The target is the mycothiol-dependent maleylpyruvate isomerase metal-binding domain-containing protein from Actinomycetota.

Target sequence: MIDMTEACTTTAELLAQVSDDQLTAATPCRDMDLGALIAHVGGLALAFEAAARKDFGPLTDTPPTMEGGVDDGWRQAYPSRLAALAQAWRDPAAWQGMSRAGGVDFPAELGGMIALTEVVVHGWDVAVSAGLRYDVPVDVLNVVLPHVAAFAEQGPVEGLFAAPVPVPGDAPVLHRVLGLTGRDPSWPAG

Starting minibinder sequence: MTKKEIKLAILEKGIIDYRDEGMPSAESVEKVLEDAREAGFSEEEAEEIAYKHAAMQLYSLYDR

A model of the two together, with the target as the first chain:
Amino acid sequence: MIDMTEACTTTAELLAQVSDDQLTAATPCRDMDLGALIAHVGGLALAFEAAARKDFGPLTDTPPTMEGGVDDGWRQAYPSRLAALAQAWRDPAAWQGMSRAGGVDFPAELGGMIALTEVVVHGWDVAVSAGLRYDVPVDVLNVVLPHVAAFAEQGPVEGLFAAPVPVPGDAPVLHRVLGLTGRDPSWPAG
Amino acid sequence: MTKKEIKLAILEKGIIDYRDEGMPSAESVEKVLEDAREAGFSEEEAEEIAYKHAAMQLYSLYDR
């Protein structure tokens, strides 16, 4: 069981700082502008909260969409969704048994780690796109790092894995996590 | 390559084929578990393979 309160709070505080005229900004997620990315974060918070509660239905059964933008009132609603996500995963029962999100069945413990990882890496995506500092606690990154390192290992045949981006050997832990998840820490370089 | 690595390569080829044929993510995880058992992996190994595949499917959906 991992406490994701600090990760969710960090990302929620970033969302509150994004202005409406930034919603068309480019992001490291090539298929989404910042508005779409923020809406995606708002949606994944609902899906993985429902997964924590094992409240199966449309929130857990429907794959996320990349289309559309933020909902009315998102600046207040989406931080509240992130807080509720963190609270739902504080229940030890959330980490036991099987759960579902995006129409995929998985061990609940795996789902919790994926939710944490997504909040952390999309938190960086939002911050860098909006020109904000990303001050996620090192303790959070140290939990995420071994998980993404194991996930980034290549199978015997490539096809389903995102390719890691190399980072310098002395890179900060954040940059190592970003690289392992296929992000260039120097974005928008080039 | 070890015998285990050869089996994993065959299994992963099948997984890629399911994705290319448009199999839904939840169905593909269940199918991967079945395929691993048929290839002679232990129950524990089959679960590990299927759940690593589930993680990859979730990241392909949520980490774009």
């Amino acid at each position: 069981m991992i406490d994701m309160t600090e990760a969710c709070t960090t990302t929620a505080e970033l969302l509150a700082q994004v202005s409406d005229d930034q919603l068309t900004a480019a992001t490291p997620c090539r298929d989404m502008d910042l508005g779409a990315l923020i809406a995606h974060v708002g949606g994944l918070a609902l899906a993985f909260e429902a997964a924590a509660r094992k409240d199966f239905g449309p929130l857990t059964d429907t794959p996320p969409t990349m289309e559309g933008g933020v909902d009315d009132g998102w600046r207040q609603a989406y931080p509240s969704r992130l807080a509720a996500l963190a609270q739902a995963w504080r229940d030890p029962a959330a980490w036991q048994g099987m759960s579902r999100a995006g129409g995929v069945d998985f061990p609940a413990e795996l789902g919790g780690m994926i939710a944490l990882t997504e909040v952390v890496v999309h938190g960086w995506d939002v911050a860098v796109s909006a020109g904000l500092r990303y001050d996620v606690p090192v303790d959070v990154l140290n939990v995420v790092l071994p998980h993404v390192a194991a996930f980034a290992e290549q199978g015997p045949v490539e096809g389903l894995f995102a390719a890691p981006v190399p980072v310098p050997g002395d890179a900060p832990v954040l940059h190592r996590v970003l690289g392992l998840t296929g992000r260039d820490p120097s974005w928008p370089a080039g | 390559m070890t015998k285990k690595e050869i089996k994993l390569a065959i299994l992963e080829k099948g997984i890629i084929d399911y994705r290319d044929e448009g199999m839904p993510s939840a169905e593909s995880v269940e199918k991967v578990l079945e395929d691993a058992r048929e290839a002679g992996f232990s129950e524990e190994e089959a679960e590990e393979i299927a759940y690593k595949h589930a993680a990859m499917q979730l990241y392909s959906l949520y980490d774009r």

All structures and binding outcomes here are computed predictions, untested by experiment.

## Mutant 1: S60Y

As a result of S60Y, predicted affinity increases. In the binder's third helix, S60 has no steady partner, whereas tyrosine reaches the target's L160. Covering this hydrophobic side chain probably outweighs the contact lost between binder I16 and target V157. The edit is carried forward.

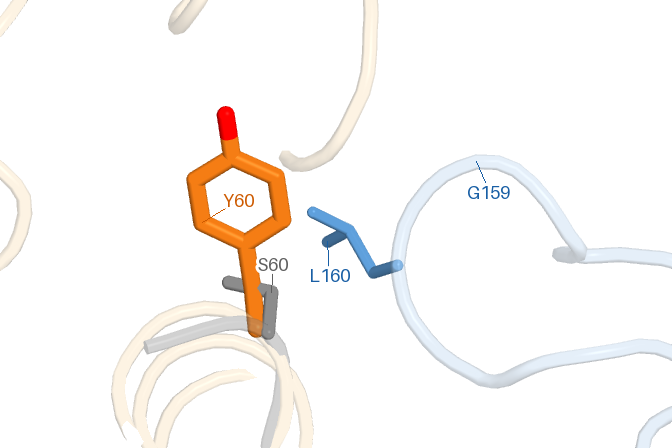
S60Y beside target G159 and L160, with the old side chain gray, the new one orange and target residues blue. Here and below, any dashes link polar atoms that lie close in one sampled model; a bond that most other predictions lack is treated as absent in the text.

## Mutant 2: L8A and S25A

When L8A and S25A are introduced into the running best, predicted binding improves greatly. Position 8, in the first helix, grazes target Q154 before and after; position 25, in the second, likewise grazes target V104. Elsewhere, binder R19 and K52 gain hydrogen bonds to the target backbone at E158 and A150, respectively. Less bulk may let the binder settle better, though this mutant cannot separate the edits. Both are carried forward.

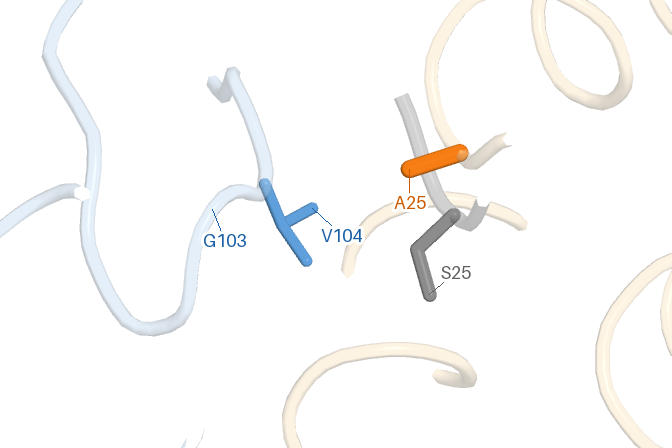
S25A beside target G103 and V104.

## Mutant 3: D63A

With D63A, the binder is expected to bind far less avidly. D63, just past the third helix, forms a salt bridge with target R183, while alanine offers only backbone hydrogen bonds. The bridge seems worth the cost of sitting near the target's negative E118. D63 stays.

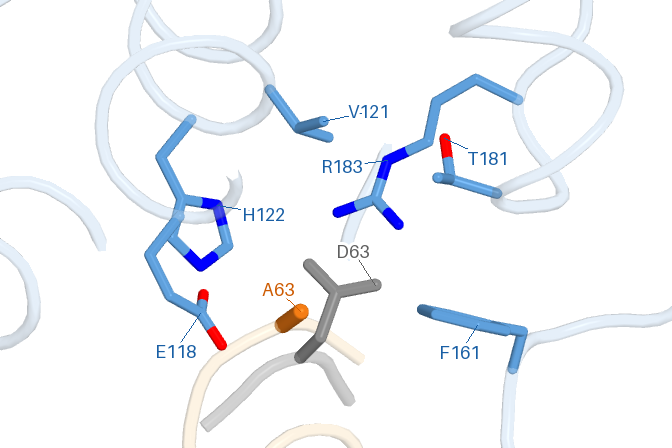
D63A among target E118, H122, F161 and R183.

## Mutant 4: Y60W

Think of Y60W as a large downgrade to predicted binding. Tryptophan lies more firmly against target G159 and L160 and hydrogen-bonds to the G159 backbone. However, binder K52 loses its bond to target A150, and binder Y59 leaves target F151. The larger ring may gain locally by shifting the helix. Y60 stays.

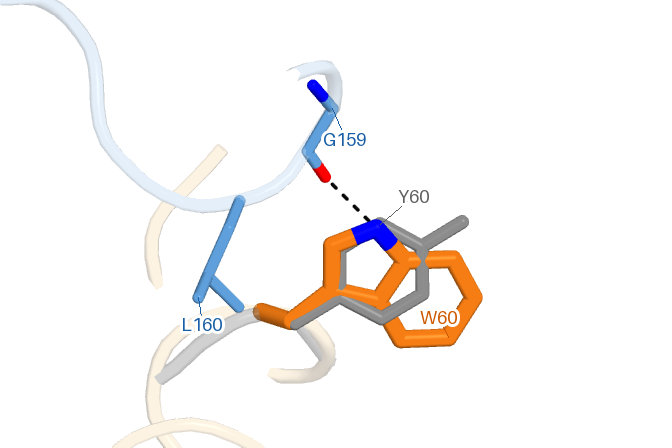
Y60W beside target G159 and L160.

## Mutant 5: A55T and M56I

The predicted change in binding for A55T with M56I is a decrease. Both third-helix positions keep their target partners, L110 and F151 for 55, F151 and L160 for 56, and threonine adds target I114. The contacts do not explain the loss, although both new residues are beta-branched, which generally suits helices poorly. Neither is kept.

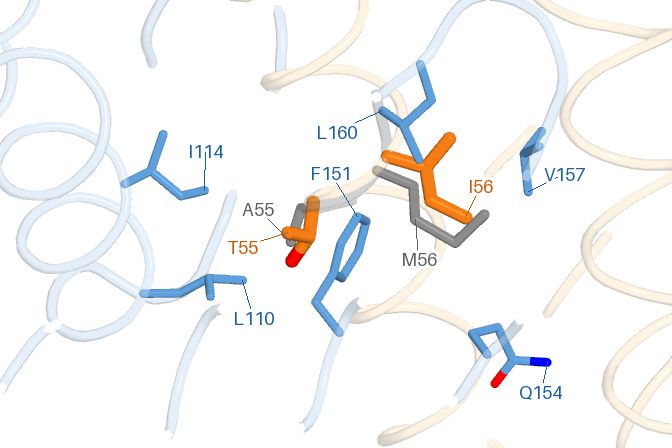
A55T and M56I near target L110, I114, F151 and L160.

## Mutant 6: R64K

After R64K, predicted affinity holds. The binder's terminal arginine only brushes target C29 and M66, and lysine rests against M66. With the charge preserved, this peripheral position appears to accept either. The running best keeps R64.

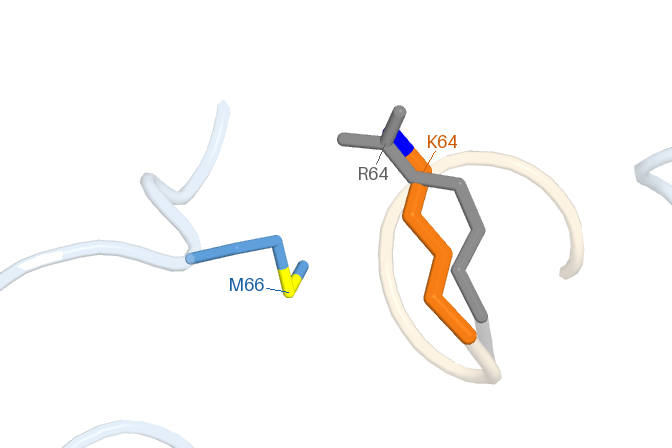
R64K beside target M66.

## Mutant 7: Y59H

When Y59H enters the running best, modelled binding is greatly weakened. From the third helix, Y59 nestles against target I114, T117, E118, H147, F151 and F161, and hydrogen-bonds to H147. Histidine keeps that bond and adds another to E118, but no longer reaches T117 or F161. Polar bonds apparently cannot replace the larger ring's packing. Y59 stays.

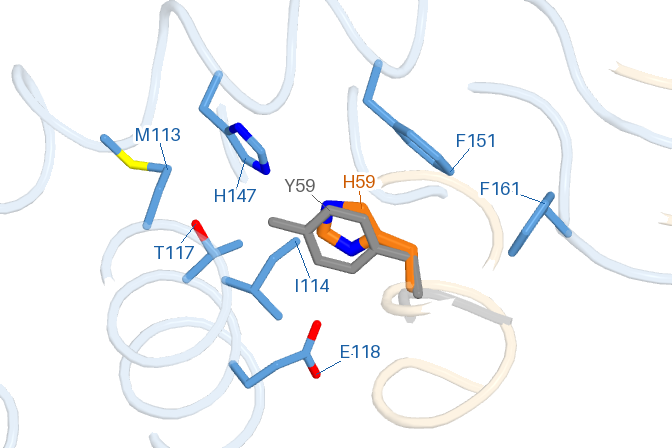
Y59H among target I114, T117, E118, H147, F151 and F161.

## Mutant 8: Y59M

With Y59M, the binder is predicted to bind much less avidly. Of tyrosine's target partners, methionine retains only I114 and F151, and the hydrogen bond to H147 disappears. A flexible hydrophobic chain seems a poor substitute for a broad ring with a polar tip. The edit is dropped.

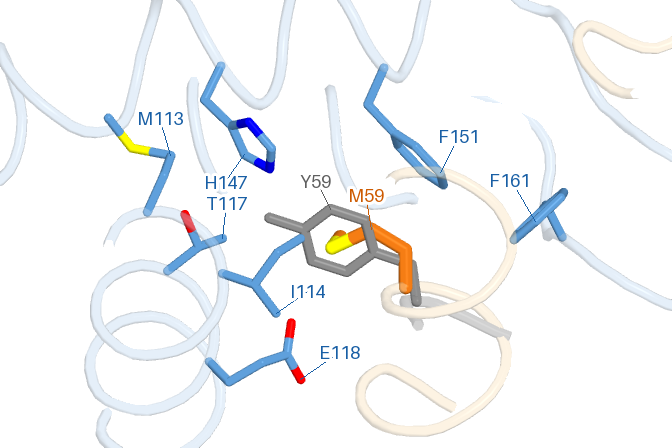
Y59M among target I114, T117, E118, H147, F151 and F161.

## Mutant 9: Y59F and Y62R

Think of Y59F with Y62R as a severe downgrade to modelled binding. Y62, late in the third helix, normally sits against target L44, F48 and P64 and hydrogen-bonds to the backbone of target G102. The mutant cannot be placed reliably, so its contacts are unknown. Charge in a largely hydrophobic pocket and the missing hydroxyl at 59 could each contribute. Neither edit is kept.

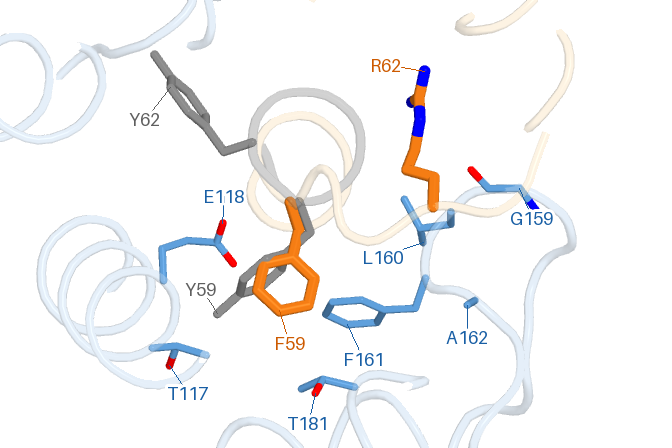
Y62R and Y59F, with the mutant laid onto the earlier design's pose, near target T117, E118, L160 and F161.

## Mutant 10: R19K

For R19K, the computed change in binding is a large decrease. R19 reaches from the first helix to hydrogen-bond with the target backbone at E158, while lysine finds no lasting contact. Since both are positive, arginine's length and guanidinium group probably matter more than charge. R19 stays.

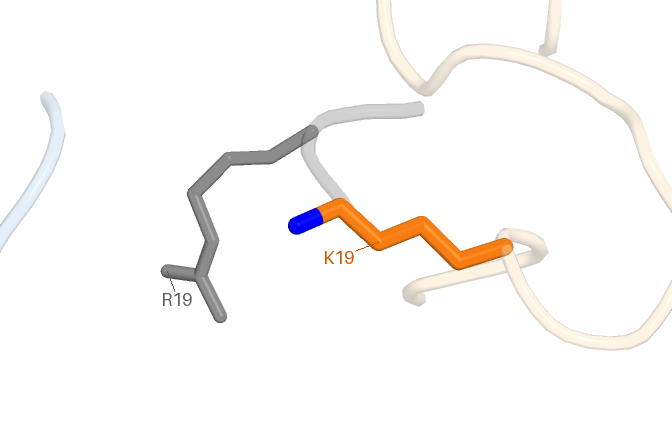
R19K, with the old binder laid onto the new pose and no target residue near enough to draw.

## Mutant 11: Y59F and Y62V

As a result of Y59F and Y62V, predicted affinity falls sharply. The tyrosines' hydroxyls, suited to bonding with target H147 and G102, are gone, and valine is probably too small for the pocket at target L44 and F48. Again no dependable pose emerges, and neither edit can be blamed alone. Both are dropped.

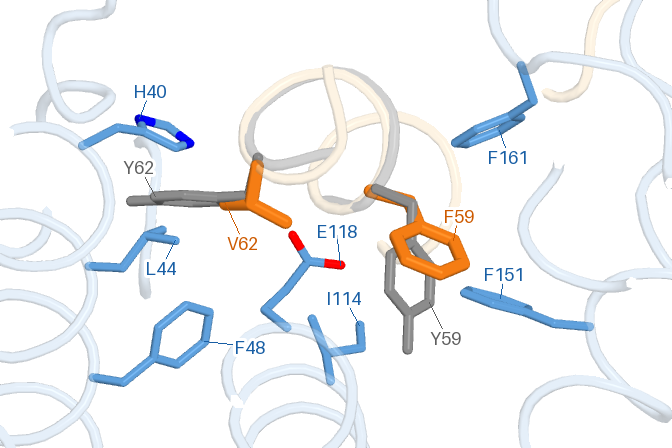
Y62V and Y59F with target H40, L44, F48, I114 and F151.

## Mutant 12: L11N and D63F

When L11N and D63F are introduced, predicted binding is much weakened. In the first helix, L11 leans on target Q154, which asparagine scarcely reaches. Phenylalanine at 63 meets target E118, V121 and H122 but gives up the salt bridge to R183. This echoes D63A, though L11N may share the blame. Neither is kept.

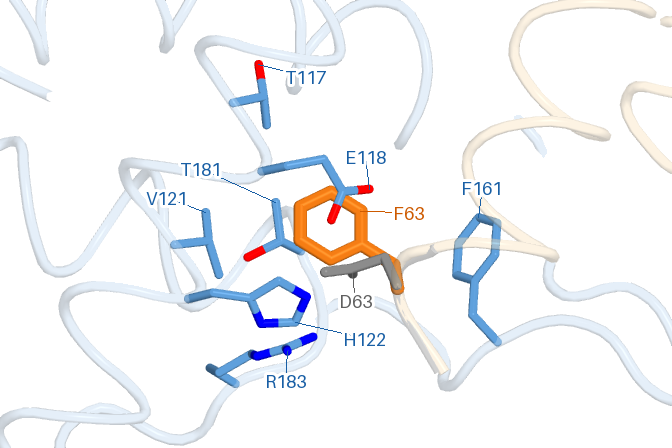
D63F among target E118, V121, H122 and R183.

## Mutant 13: Y62F

With Y62F, the binder is expected to hold the target far less tightly. Phenylalanine preserves the ring's packing and the backbone hydrogen bonds to target H40 and H122, but loses the bond to target G102. That points to the hydroxyl, which probably satisfies a backbone group inside this pocket. Y62 stays.

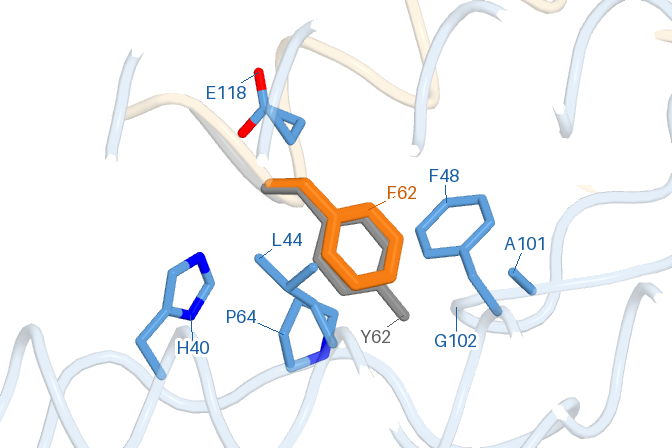
Y62F among target H40, L44, F48, P64 and G102.

## Mutant 14: I15M

Think of I15M as a large downgrade to predicted binding. This first-helix position trades target V157 for L160, and binder R19 and K52 lose their hydrogen bonds to the target backbone. Isoleucine may help hold the target's loop in register with the binder. I15 stays.

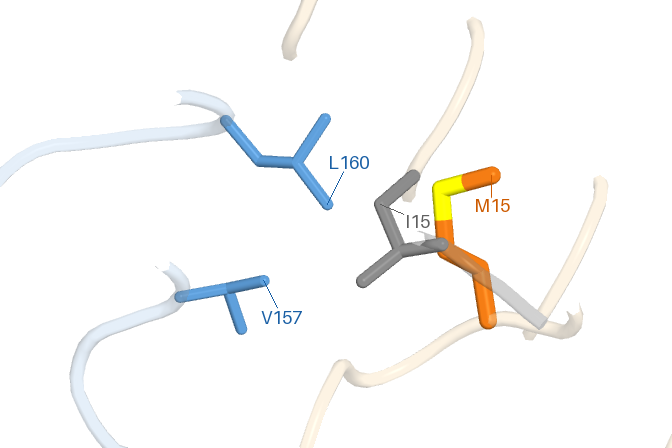
I15M beside target V157 and L160.

## Mutant 15: K52R

The modelled change in binding for K52R is a decrease. From the third helix, both residues lie along target F151 and Q154. Arginine exchanges the hydrogen bond to target A150 for bonds to Q154 and the F151 backbone, while binder R19 loses target E158. Accommodating the longer side chain may disturb contacts elsewhere. K52 stays.

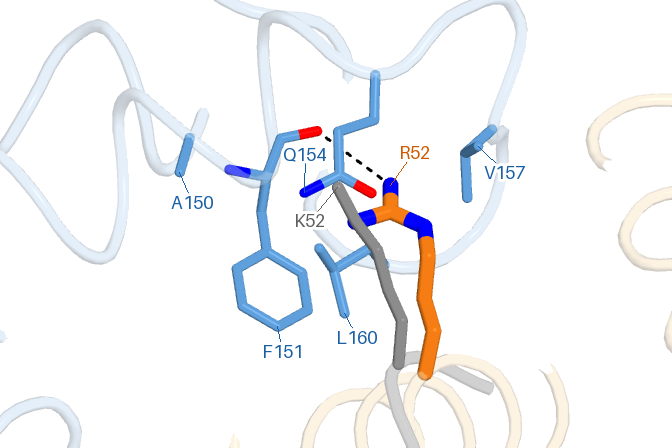
K52R near target A150, F151 and Q154.

## Mutant 16: A25S

As a result of A25S, predicted affinity increases. Either residue only skims target G103 and V104, so the contacts offer no explanation. Because restoring serine helps, the gain in mutant 2 most likely comes from L8A. The edit is carried forward.

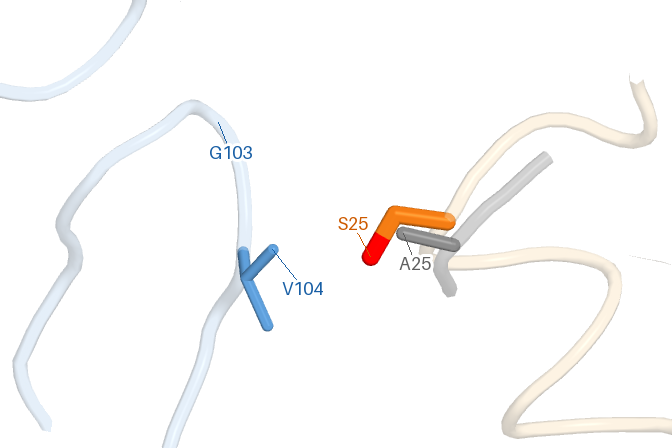
A25S beside target G103 and V104.

## Mutant 17: A55E

When A55E is introduced into the running best, predicted binding is essentially unchanged. Glutamate touches target L110 and F151 as alanine does, perhaps through its hydrocarbon stem, and gains and losses elsewhere appear to cancel. Position 55 therefore seems to have room for more than a methyl group. The running best keeps A55.

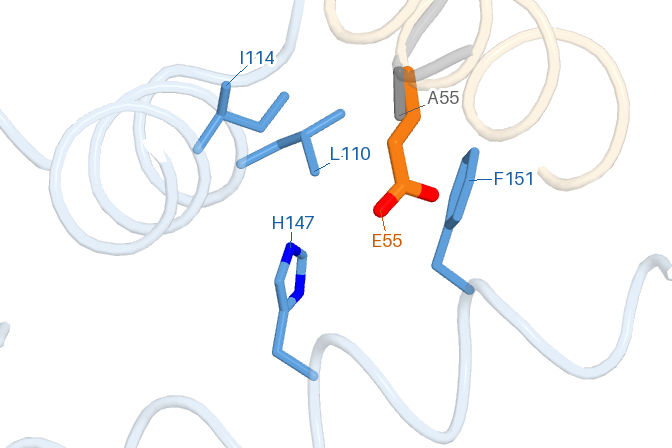
A55E near target L110, I114, H147 and F151.

## The overall best

Mutant 16 is the overall best. It differs from the start by L8A and S60Y and is predicted to bind far better, with a confidently modelled interface.

Final sequence: MTKKEIKAAILEKGIIDYRDEGMPSAESVEKVLEDAREAGFSEEEAEEIAYKHAAMQLYYLYDR

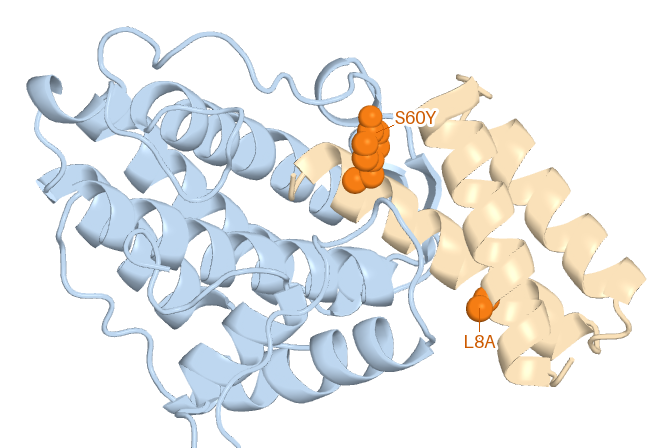
The final complex, with the target pale blue, the binder pale orange and side chains that differ from the start as orange spheres.

## What this target wants

The predictions favor an interface carried by the binder's third helix, with tyrosines at 59 and 62. Each combines ring packing with a hydrogen bond, Y59 to target H147 and Y62 to target G102. Binder M56, L58 and L61 supply hydrophobic contact around them, and aspartate at 63 pairs with target R183.

Along the target's stretch from A150 to L160, the predictions favor binder I15, R19, K52 and Y60, with a small residue at 8. Serine is preferred to alanine at 25, while 55 tolerates glutamate and 64 tolerates lysine.

They disfavor shrinking Y59, removing the hydroxyl of Y62, neutralizing D63 and combining beta-branched residues at 55 and 56. They also warn against seemingly conservative edits at 15, 19, 52 and 60, where even a new local contact can come at the expense of others across the interface.